The binder covers a largely uncharged patch on a response regulatory domain-containing protein from Ponticaulis. The patch is built from the ends of helices, the start of a strand and several loops, and it offers prolines, small aliphatic groups, amide side chains and exposed backbone.

The target sequence is: MTGPFSGHALLVEDNTIIALDVADMLESMGAAQVHVANNCDEAMDILNNHPIAYAVVDVMLDGQTCEPVALSLSQQAIPFIYASGMNELQASLPEAPNVTKPYSPDALLSALENSIRRGWDLKPA

The binder is a nanobody, whose starting sequence is: QVQLVETGGGLVQPGGSLRLSCTASGFTDDIVTMTWYRQAPGKQRELVAVINLNFDLTNYTDSVRGRFTISRDNTKNMVYLQMNSLKPEDTAVYYCNVNNGSSWGQGTQVTVSS

Co-folded model of the target and the binder:
Amino acid sequence: MTGPFSGHALLVEDNTIIALDVADMLESMGAAQVHVANNCDEAMDILNNHPIAYAVVDVMLDGQTCEPVALSLSQQAIPFIYASGMNELQASLPEAPNVTKPYSPDALLSALENSIRRGWDLKPA
Amino acid sequence: QVQLVETGGGLVQPGGSLRLSCTASGFTDDIVTMTWYRQAPGKQRELVAVINLNFDLTNYTDSVRGRFTISRDNTKNMVYLQMNSLKPEDTAVYYCNVNNGSSWGQGTQVTVSS
């Protein structure tokens, strides 16, 4: 059965090993192309130049949140999830499901499925 | 080759309604999002409403939430903006856009005045 997570995915992740692993997970779920950004500026460039269907956003890159990317995704109605360590979510970020690192493919898929449901509330980390 | 055509603008009194249409053609990639922007004279273009065509998710800028509704037809290439309870500050040229891209149409003028 073809899942809804086809098309172009944006993955914002500065750890190369994690990025490769998550990109493989997304490809296995049906992504036609996974665009990896290692920082927020690259993520914004990708978002502005490619038809991104959904995203996985590491909350903390280089000690800072990637808030502009999250705001742009939310404003564009592009479903996305946060990938975080424990206690990294901030109230100022747009609401979206979270998956806590380290995470399994099942956890990733479940969070992405929640991202397309209206009214899903984020739980405090 | 890529064409964006906005229609449905006009002159309307405060409190009135208009329905804008956007037709997109000539795109080779999947159309994932379609967005309405507006630009008033002397101001920067601003986002108004967006629809994600894969998931039927929508979002709106705060100033229009509850008054404007974005929707689509059965194809992914055409969207509408139903504008109710129009206010003078809604006066602008309205543009649609695909995939947050760089292609723009001519826009359609909406003027809200007594």

Residues are numbered sequentially along each chain, not by an antibody scheme. All structures and binding effects here are computed rather than measured, and they may be mistaken.

At the outset, the binder's CDR2 makes most of the contacts. Its Val50, Asn52, Phe55 and Leu57 lie along the target's Gln76–Pro79 stretch, and its Asn52 and Asn59 hydrogen-bond to target backbone. Val32 in CDR1 and Asn99 in CDR3 flank target Pro51, while the binder's Asn100 hydrogen-bonds to target Asn48. Each round makes one mutation in the parent, the best design so far.

If Asn54→Phe is made in CDR2, the binder is predicted to bind the target better. The asparagine only grazes target Ala53, whereas the ring packs against both Ala53 and Gly7. The binder's Asp30 and Phe55 also gain contacts, with target Pro51 and Ala53 respectively. The longer side chain probably reaches surface that asparagine leaves unused. This variant becomes the parent.

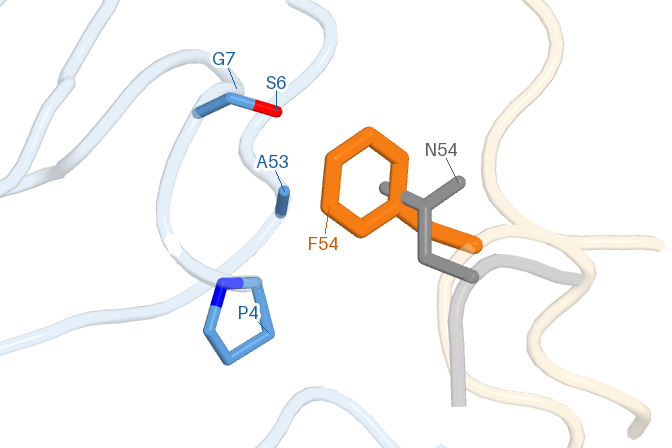
Asn54→Phe beside target Pro4, Ser6, Gly7 and Ala53, with the old side chain gray, the new one orange and target residues blue. Each close-up shows one of several predicted models, with close polar atoms joined by dashes; the text follows the consensus of the predictions, so the two can differ.

The Leu57→Val variant shows reduced binding in the model. Leucine at this CDR2 position rests on target Pro79 and Trp120, but valine, a carbon shorter, merely brushes Ile116 and Trp120. A salt bridge from binder Arg65 to target Asp121 also disappears. Nonpolar character is evidently not enough without the reach, and leucine stays.

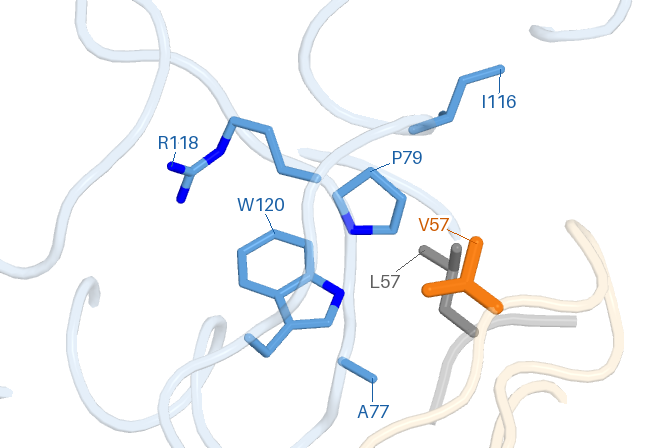
Leu57→Val with target Pro79, Ile116 and Trp120.

With Val50→Arg in place, predicted binding falls sharply. The parent's valine sits against target Gln76 and Ala77, and the arginine variant cannot be placed on the target with confidence. A long, charged side chain probably finds neither room nor a compensating charge there. The mutation is dropped.

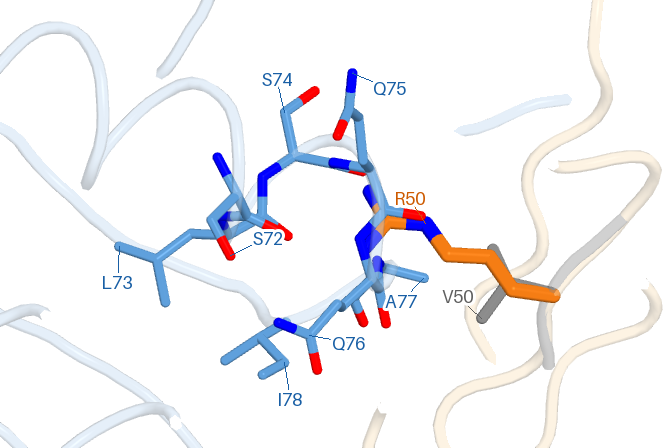
Val50→Arg overlaid on the parent's pose, alongside target Ser72 through Ile78.

Given Asn99→Ser in CDR3, the model expects diminished binding. Asparagine lies lightly against target Pro51 and Gln76, while serine makes only a glancing contact with Asn48. The neighboring binder residue, Asn100, also stops packing on target Gln76. Position 99 may therefore help to set the shape of the loop, and asparagine is retained.

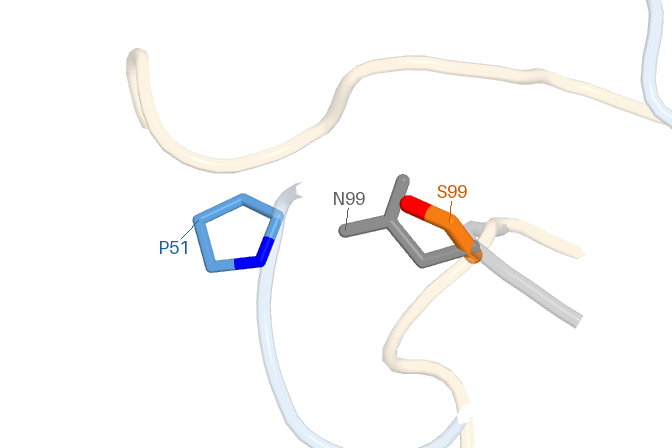
Asn99→Ser next to target Pro51.

If Thr33→Val is introduced into CDR1, binding is expected to stay about the same. The side chain exchanges its contact with target Gln76 for one with Ile78, and binder Val32 loses its packing on target Ile52. Threonine and valine are nearly identical in shape, which suggests that the hydroxyl contributes little. The parent is unchanged.

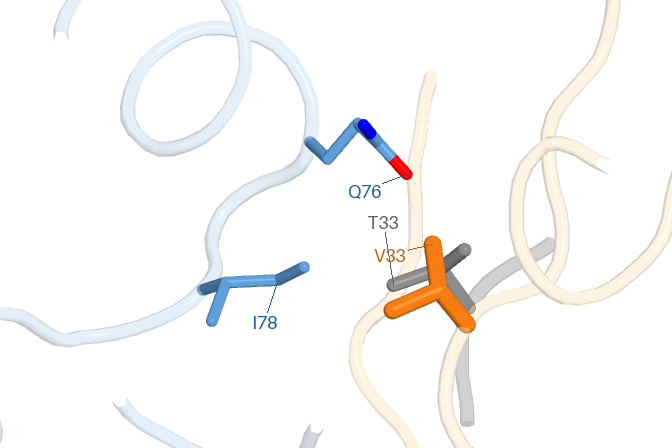
Thr33→Val with target Gln76 and Ile78.

If Thr33→Gln is made instead, the binder is predicted to bind far worse. The threonine's contact with target Gln76 gives way to a complex too uncertain to interpret. Since valine is tolerated, the likely difficulty is fitting a longer polar side chain into a space suited to a compact one. Threonine remains.

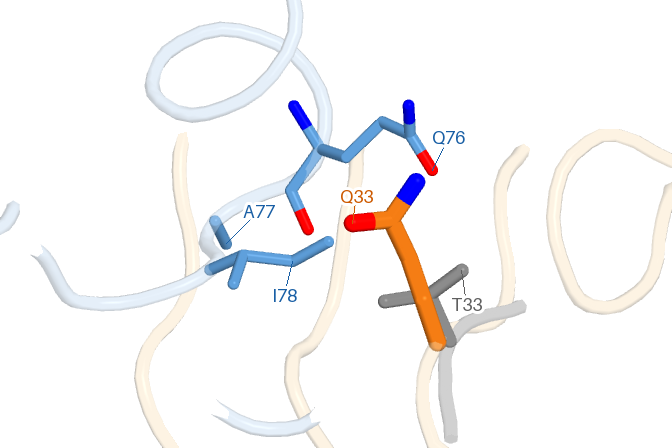
Leading from the parent's pose, an overlay of Thr33→Gln near target Gln76, Ala77 and Ile78.

The Leu57→Asp variant shows greatly reduced binding in the prediction, with no reliable placement on the target. Aspartate branches much as leucine does, but it would bring a carboxylate to the nonpolar rings of target Pro79 and Trp120. Stripping water from that charge probably costs more than the shortening to valine does. The variant is discarded.

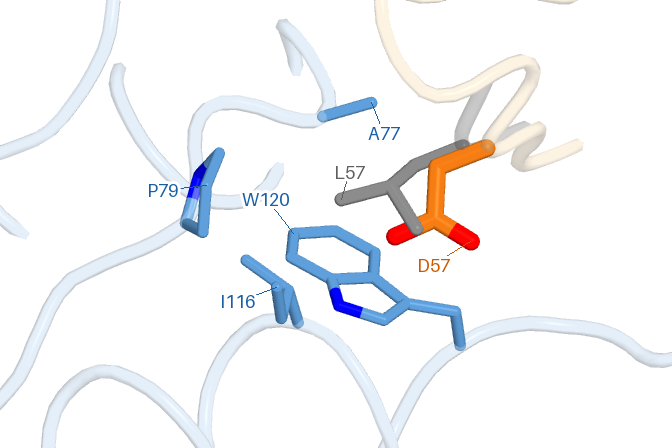
Leu57→Asp overlaid on the parent's pose, with target Pro79, Ile116 and Trp120.

With Val50→Leu in place, computed binding falls. Leucine keeps the contact with target Ala77 but leaves Gln76 for Trp120 and Leu122. Elsewhere, binder Val32 parts from target Ile52, binder Leu57 parts from target Pro79, and the Arg65 salt bridge is lost. The extra bulk appears to shift the whole binder, so the new contacts come at the expense of established ones. The parent stands.

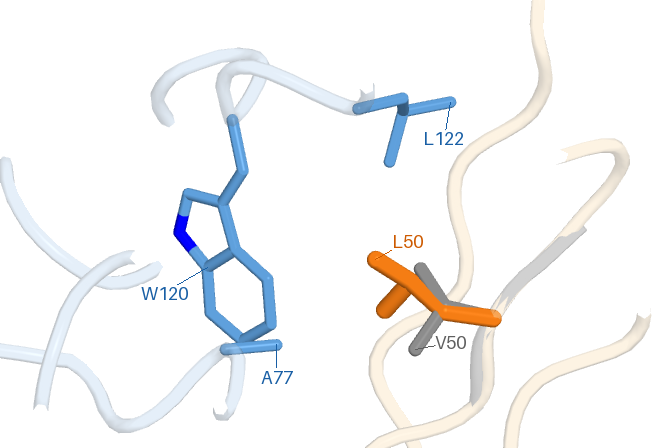
Val50→Leu with target Ala77, Trp120 and Leu122, the parent being overlaid on the variant's pose.

Given Asn99→Leu, the model expects weaker binding. Leucine packs on target Gln76, which asparagine only skims, but binder Asn100 loses its own contact with that residue, as it does with serine at 99. The Arg65 salt bridge goes too. Closer packing at one position does not seem to repay the disturbance around it, and leucine is not adopted.

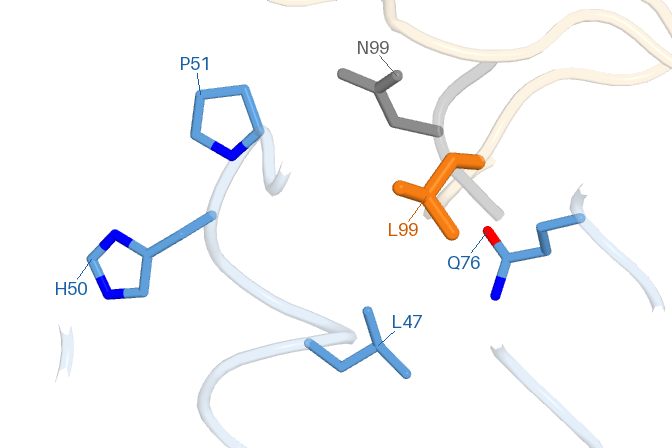
Asn99→Leu among target Leu47, His50, Pro51 and Gln76.

If Val50→Glu is introduced, binding is predicted to weaken greatly. No dependable structure emerges to replace the valine's fit against target Gln76 and Ala77. Both charges have now been tried here with similar results, which points to size and charge burial rather than the sign of the charge. Glutamate is set aside.

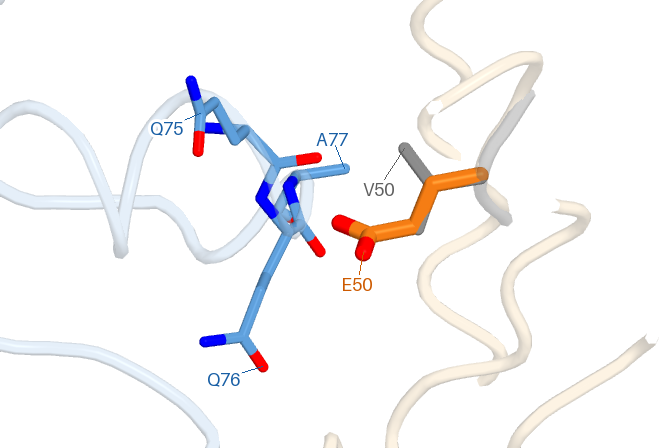
Val50→Glu overlaid on the parent's pose, beside target Gln75, Gln76 and Ala77.

If Phe55→Ser is made in CDR2, the binder is expected to bind much worse. The ring nestles among target Pro4, Phe5, Ala53, Tyr54, Pro79 and Ile116, a hydrophobic pocket assembled from distant parts of the chain. With serine, the model finds no convincing complex. A small hydroxyl side chain presumably leaves the pocket empty, and phenylalanine is kept.

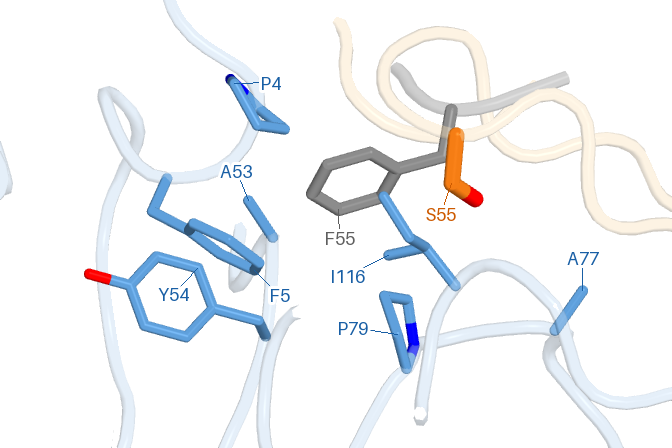
Phe55→Ser with target Pro4, Phe5, Ala53, Tyr54, Pro79 and Ile116.

The Val50→Ala variant shows greatly improved binding in the model. Alanine still touches target Gln76 but gives up Ala77, and binder Thr33 now packs on target Ile78. The contact of binder Val32 with target Ile52 is lost, as is the Arg65 salt bridge, so neither looks essential. The contacts alone do not explain so large a gain, though a smaller side chain may let the two surfaces settle together with less strain. This variant becomes the parent.

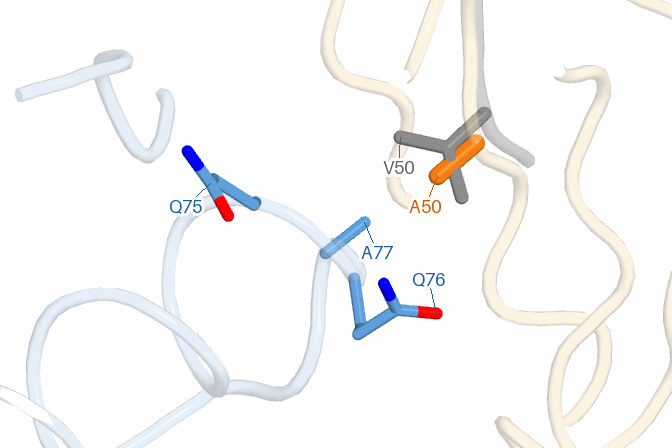
Val50→Ala beside target Gln75, Gln76 and Ala77.

With Phe55→Asn in place, predicted binding falls steeply. In the new parent the ring occupies the same pocket, between target Pro4, Phe5, Pro79 and their neighbors, and without it the binder's position is again uncertain. Asparagine is larger than serine, but its polar amide seems no better a substitute for an aromatic surface. The parent carries on.

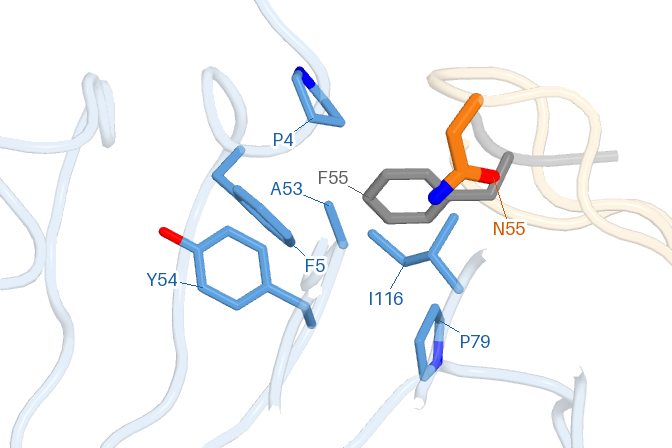
Phe55→Asn with target Pro4, Phe5, Ala53, Tyr54, Pro79 and Ile116.

Given Asn99→Asp, the model expects greatly diminished binding. Asparagine packs on target Pro51 in this parent, while aspartate yields no trustworthy complex. The two are almost the same size, so the likely cause is the new charge beside a nonpolar ring, or the loss of the amide's hydrogen-bond donor. Asparagine stays.

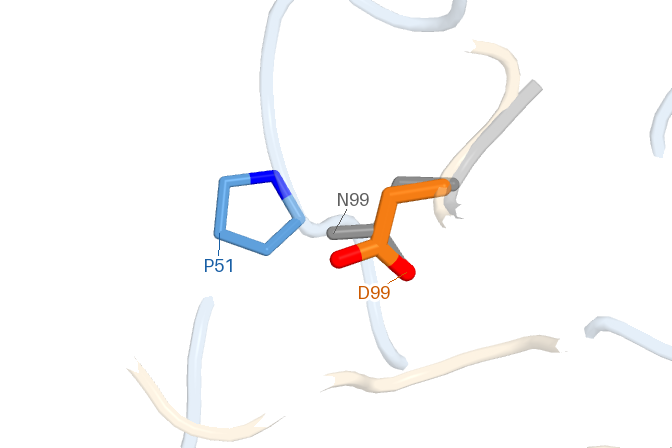
Asn99→Asp overlaid on the parent's pose, next to target Pro51.

If Phe54→Gln is introduced, binding is predicted to improve. The ring's packing on target Ser6, Gly7 and Ala53 is replaced by hydrogen bonds to the backbone of Pro4 and Ser6. Glutamine carries the same amide as the original asparagine, one methylene farther out. The position thus seems to reward reach, and an amide that arrives at the exposed backbone suits it even better than a ring. This variant becomes the parent.

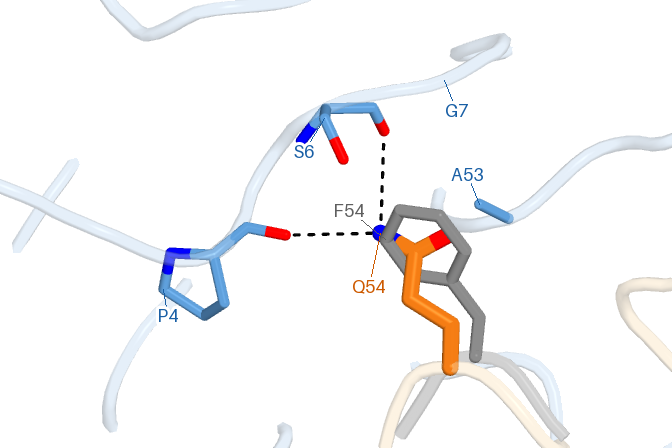
Phe54→Gln beside target Pro4, Ser6, Gly7 and Ala53.

If Ala50→Ile is made, the binder is predicted to bind far worse. Isoleucine adds target Ala77 and Leu122 to the Gln76 contact, and binder Asn59 also meets Leu122. However, the binder's Thr33, framework Leu47 and Phe55 lose their packing on target Ile78, Gln75 and Tyr54, respectively. A bulky residue here probably acts as a wedge, gaining local contacts while loosening the fit around it. Alanine is retained.

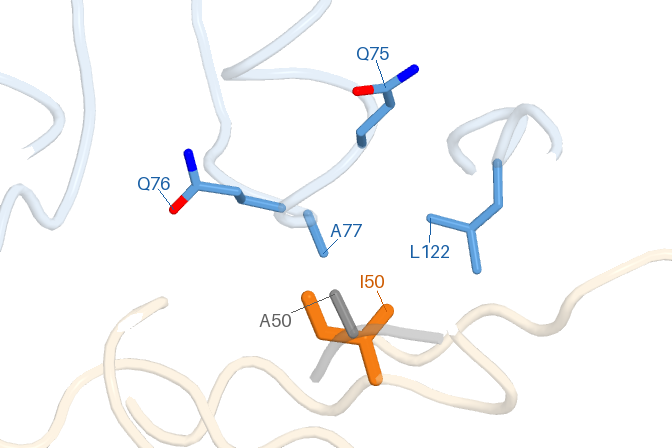
Ala50→Ile with target Gln75, Gln76, Ala77 and Leu122.

The Thr58→Arg variant shows essentially unchanged binding in the prediction. Threonine at this CDR2 position just brushes target Ala77. Arginine extends toward Trp120, Asp121 and Leu122 as well, but only lightly, and forms no salt bridge with the aspartate. The position probably lies open enough to solvent to accept a charge without profiting from it. The parent keeps threonine.

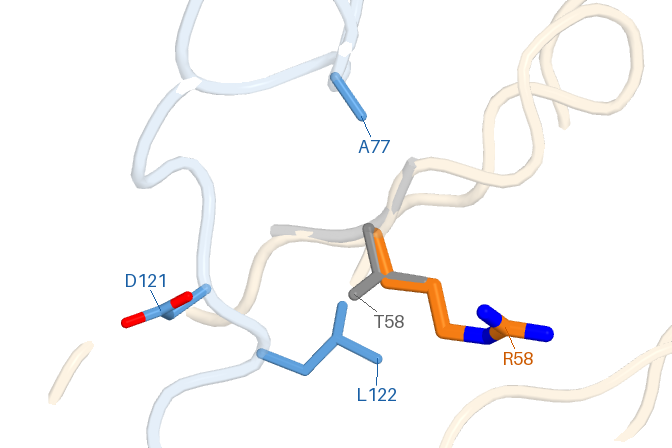
Thr58→Arg near target Ala77, Asp121 and Leu122.

With Asn100→Gly in place in CDR3, computed binding stays roughly level. The hydrogen bond to target Asn48 and the packing on Gln76 both dwindle to faint contacts. An exposed hydrogen bond competes with water and often yields little net benefit, which may explain why this one can be spared. The parent is not replaced.

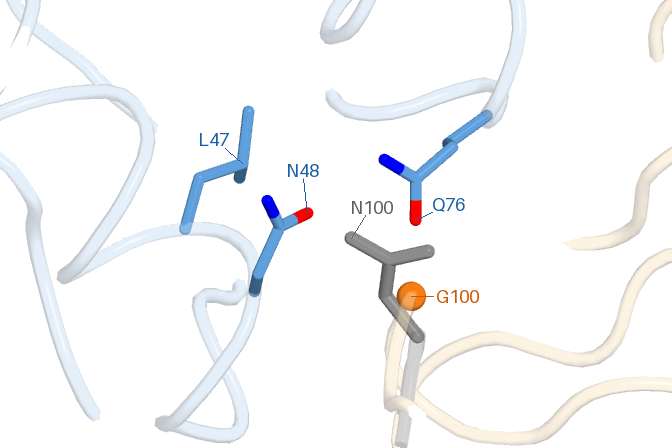
Asn100→Gly with target Leu47, Asn48 and Gln76.

Given Asn100→Lys, the model expects diminished binding. Lysine loses the same hydrogen bond and packing, barely reaching target Asn48. In addition, binder Thr33 leaves target Ile78 and binder Phe55 leaves target Ala53. Because glycine is tolerated, the cost more likely comes from a long, charged side chain unsettling the interface than from the missing amide. Lysine is not carried forward.

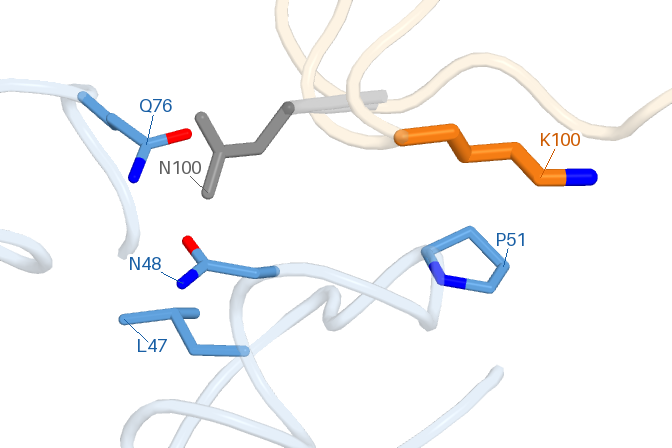
Asn100→Lys among target Leu47, Asn48, Pro51 and Gln76.

The best design overall differs from the start by Val50→Ala and Asn54→Gln, the latter reached by way of phenylalanine. It is predicted to bind far better than the starting nanobody, and its interface is modelled with confidence.

Its sequence is: QVQLVETGGGLVQPGGSLRLSCTASGFTDDIVTMTWYRQAPGKQRELVAAINLQFDLTNYTDSVRGRFTISRDNTKNMVYLQMNSLKPEDTAVYYCNVNNGSSWGQGTQVTVSS

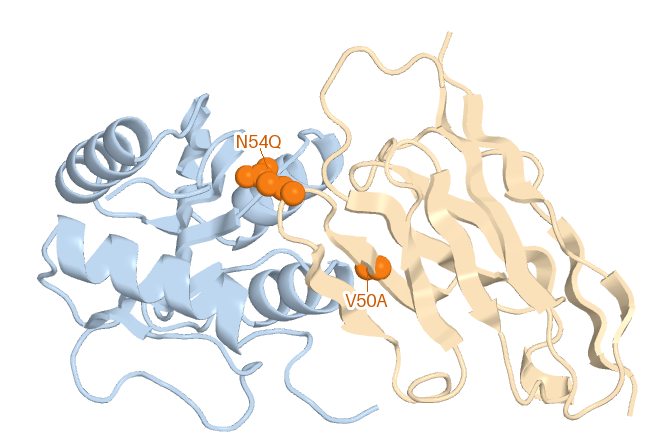
The whole final complex, with the target pale blue, the binder pale orange and the side chains that differ from the start shown as orange spheres.

Against this target, the predictions favor a close-fitting CDR2 with a hydrophobic anchor. Binder Phe55 fills the pocket formed by target Pro4, Phe5, Ala53, Tyr54, Pro79 and Ile116, and binder Leu57 has the length to cover target Pro79 and Trp120. Position 50 does best with a very small side chain against target Gln76, and position 54 with an amide long enough to reach the backbone of target Pro4 and Ser6. The binder's Asn52 and Asn59 supply further backbone hydrogen bonds, though neither is tested by mutation.

Outside CDR2, the predictions favor a compact threonine or valine at binder position 33 and asparagine at 99, beside target Pro51. Position 58 accepts arginine and position 100 accepts glycine, without gain. The changes to avoid are bulk or charge at 50, small polar residues at 55, shortening or charge at 57, a long polar side chain at 33, serine, leucine or especially aspartate at 99, and lysine at 100. On this surface, a side chain that adds contacts of its own is favored only if the rest of the binder can still sit well.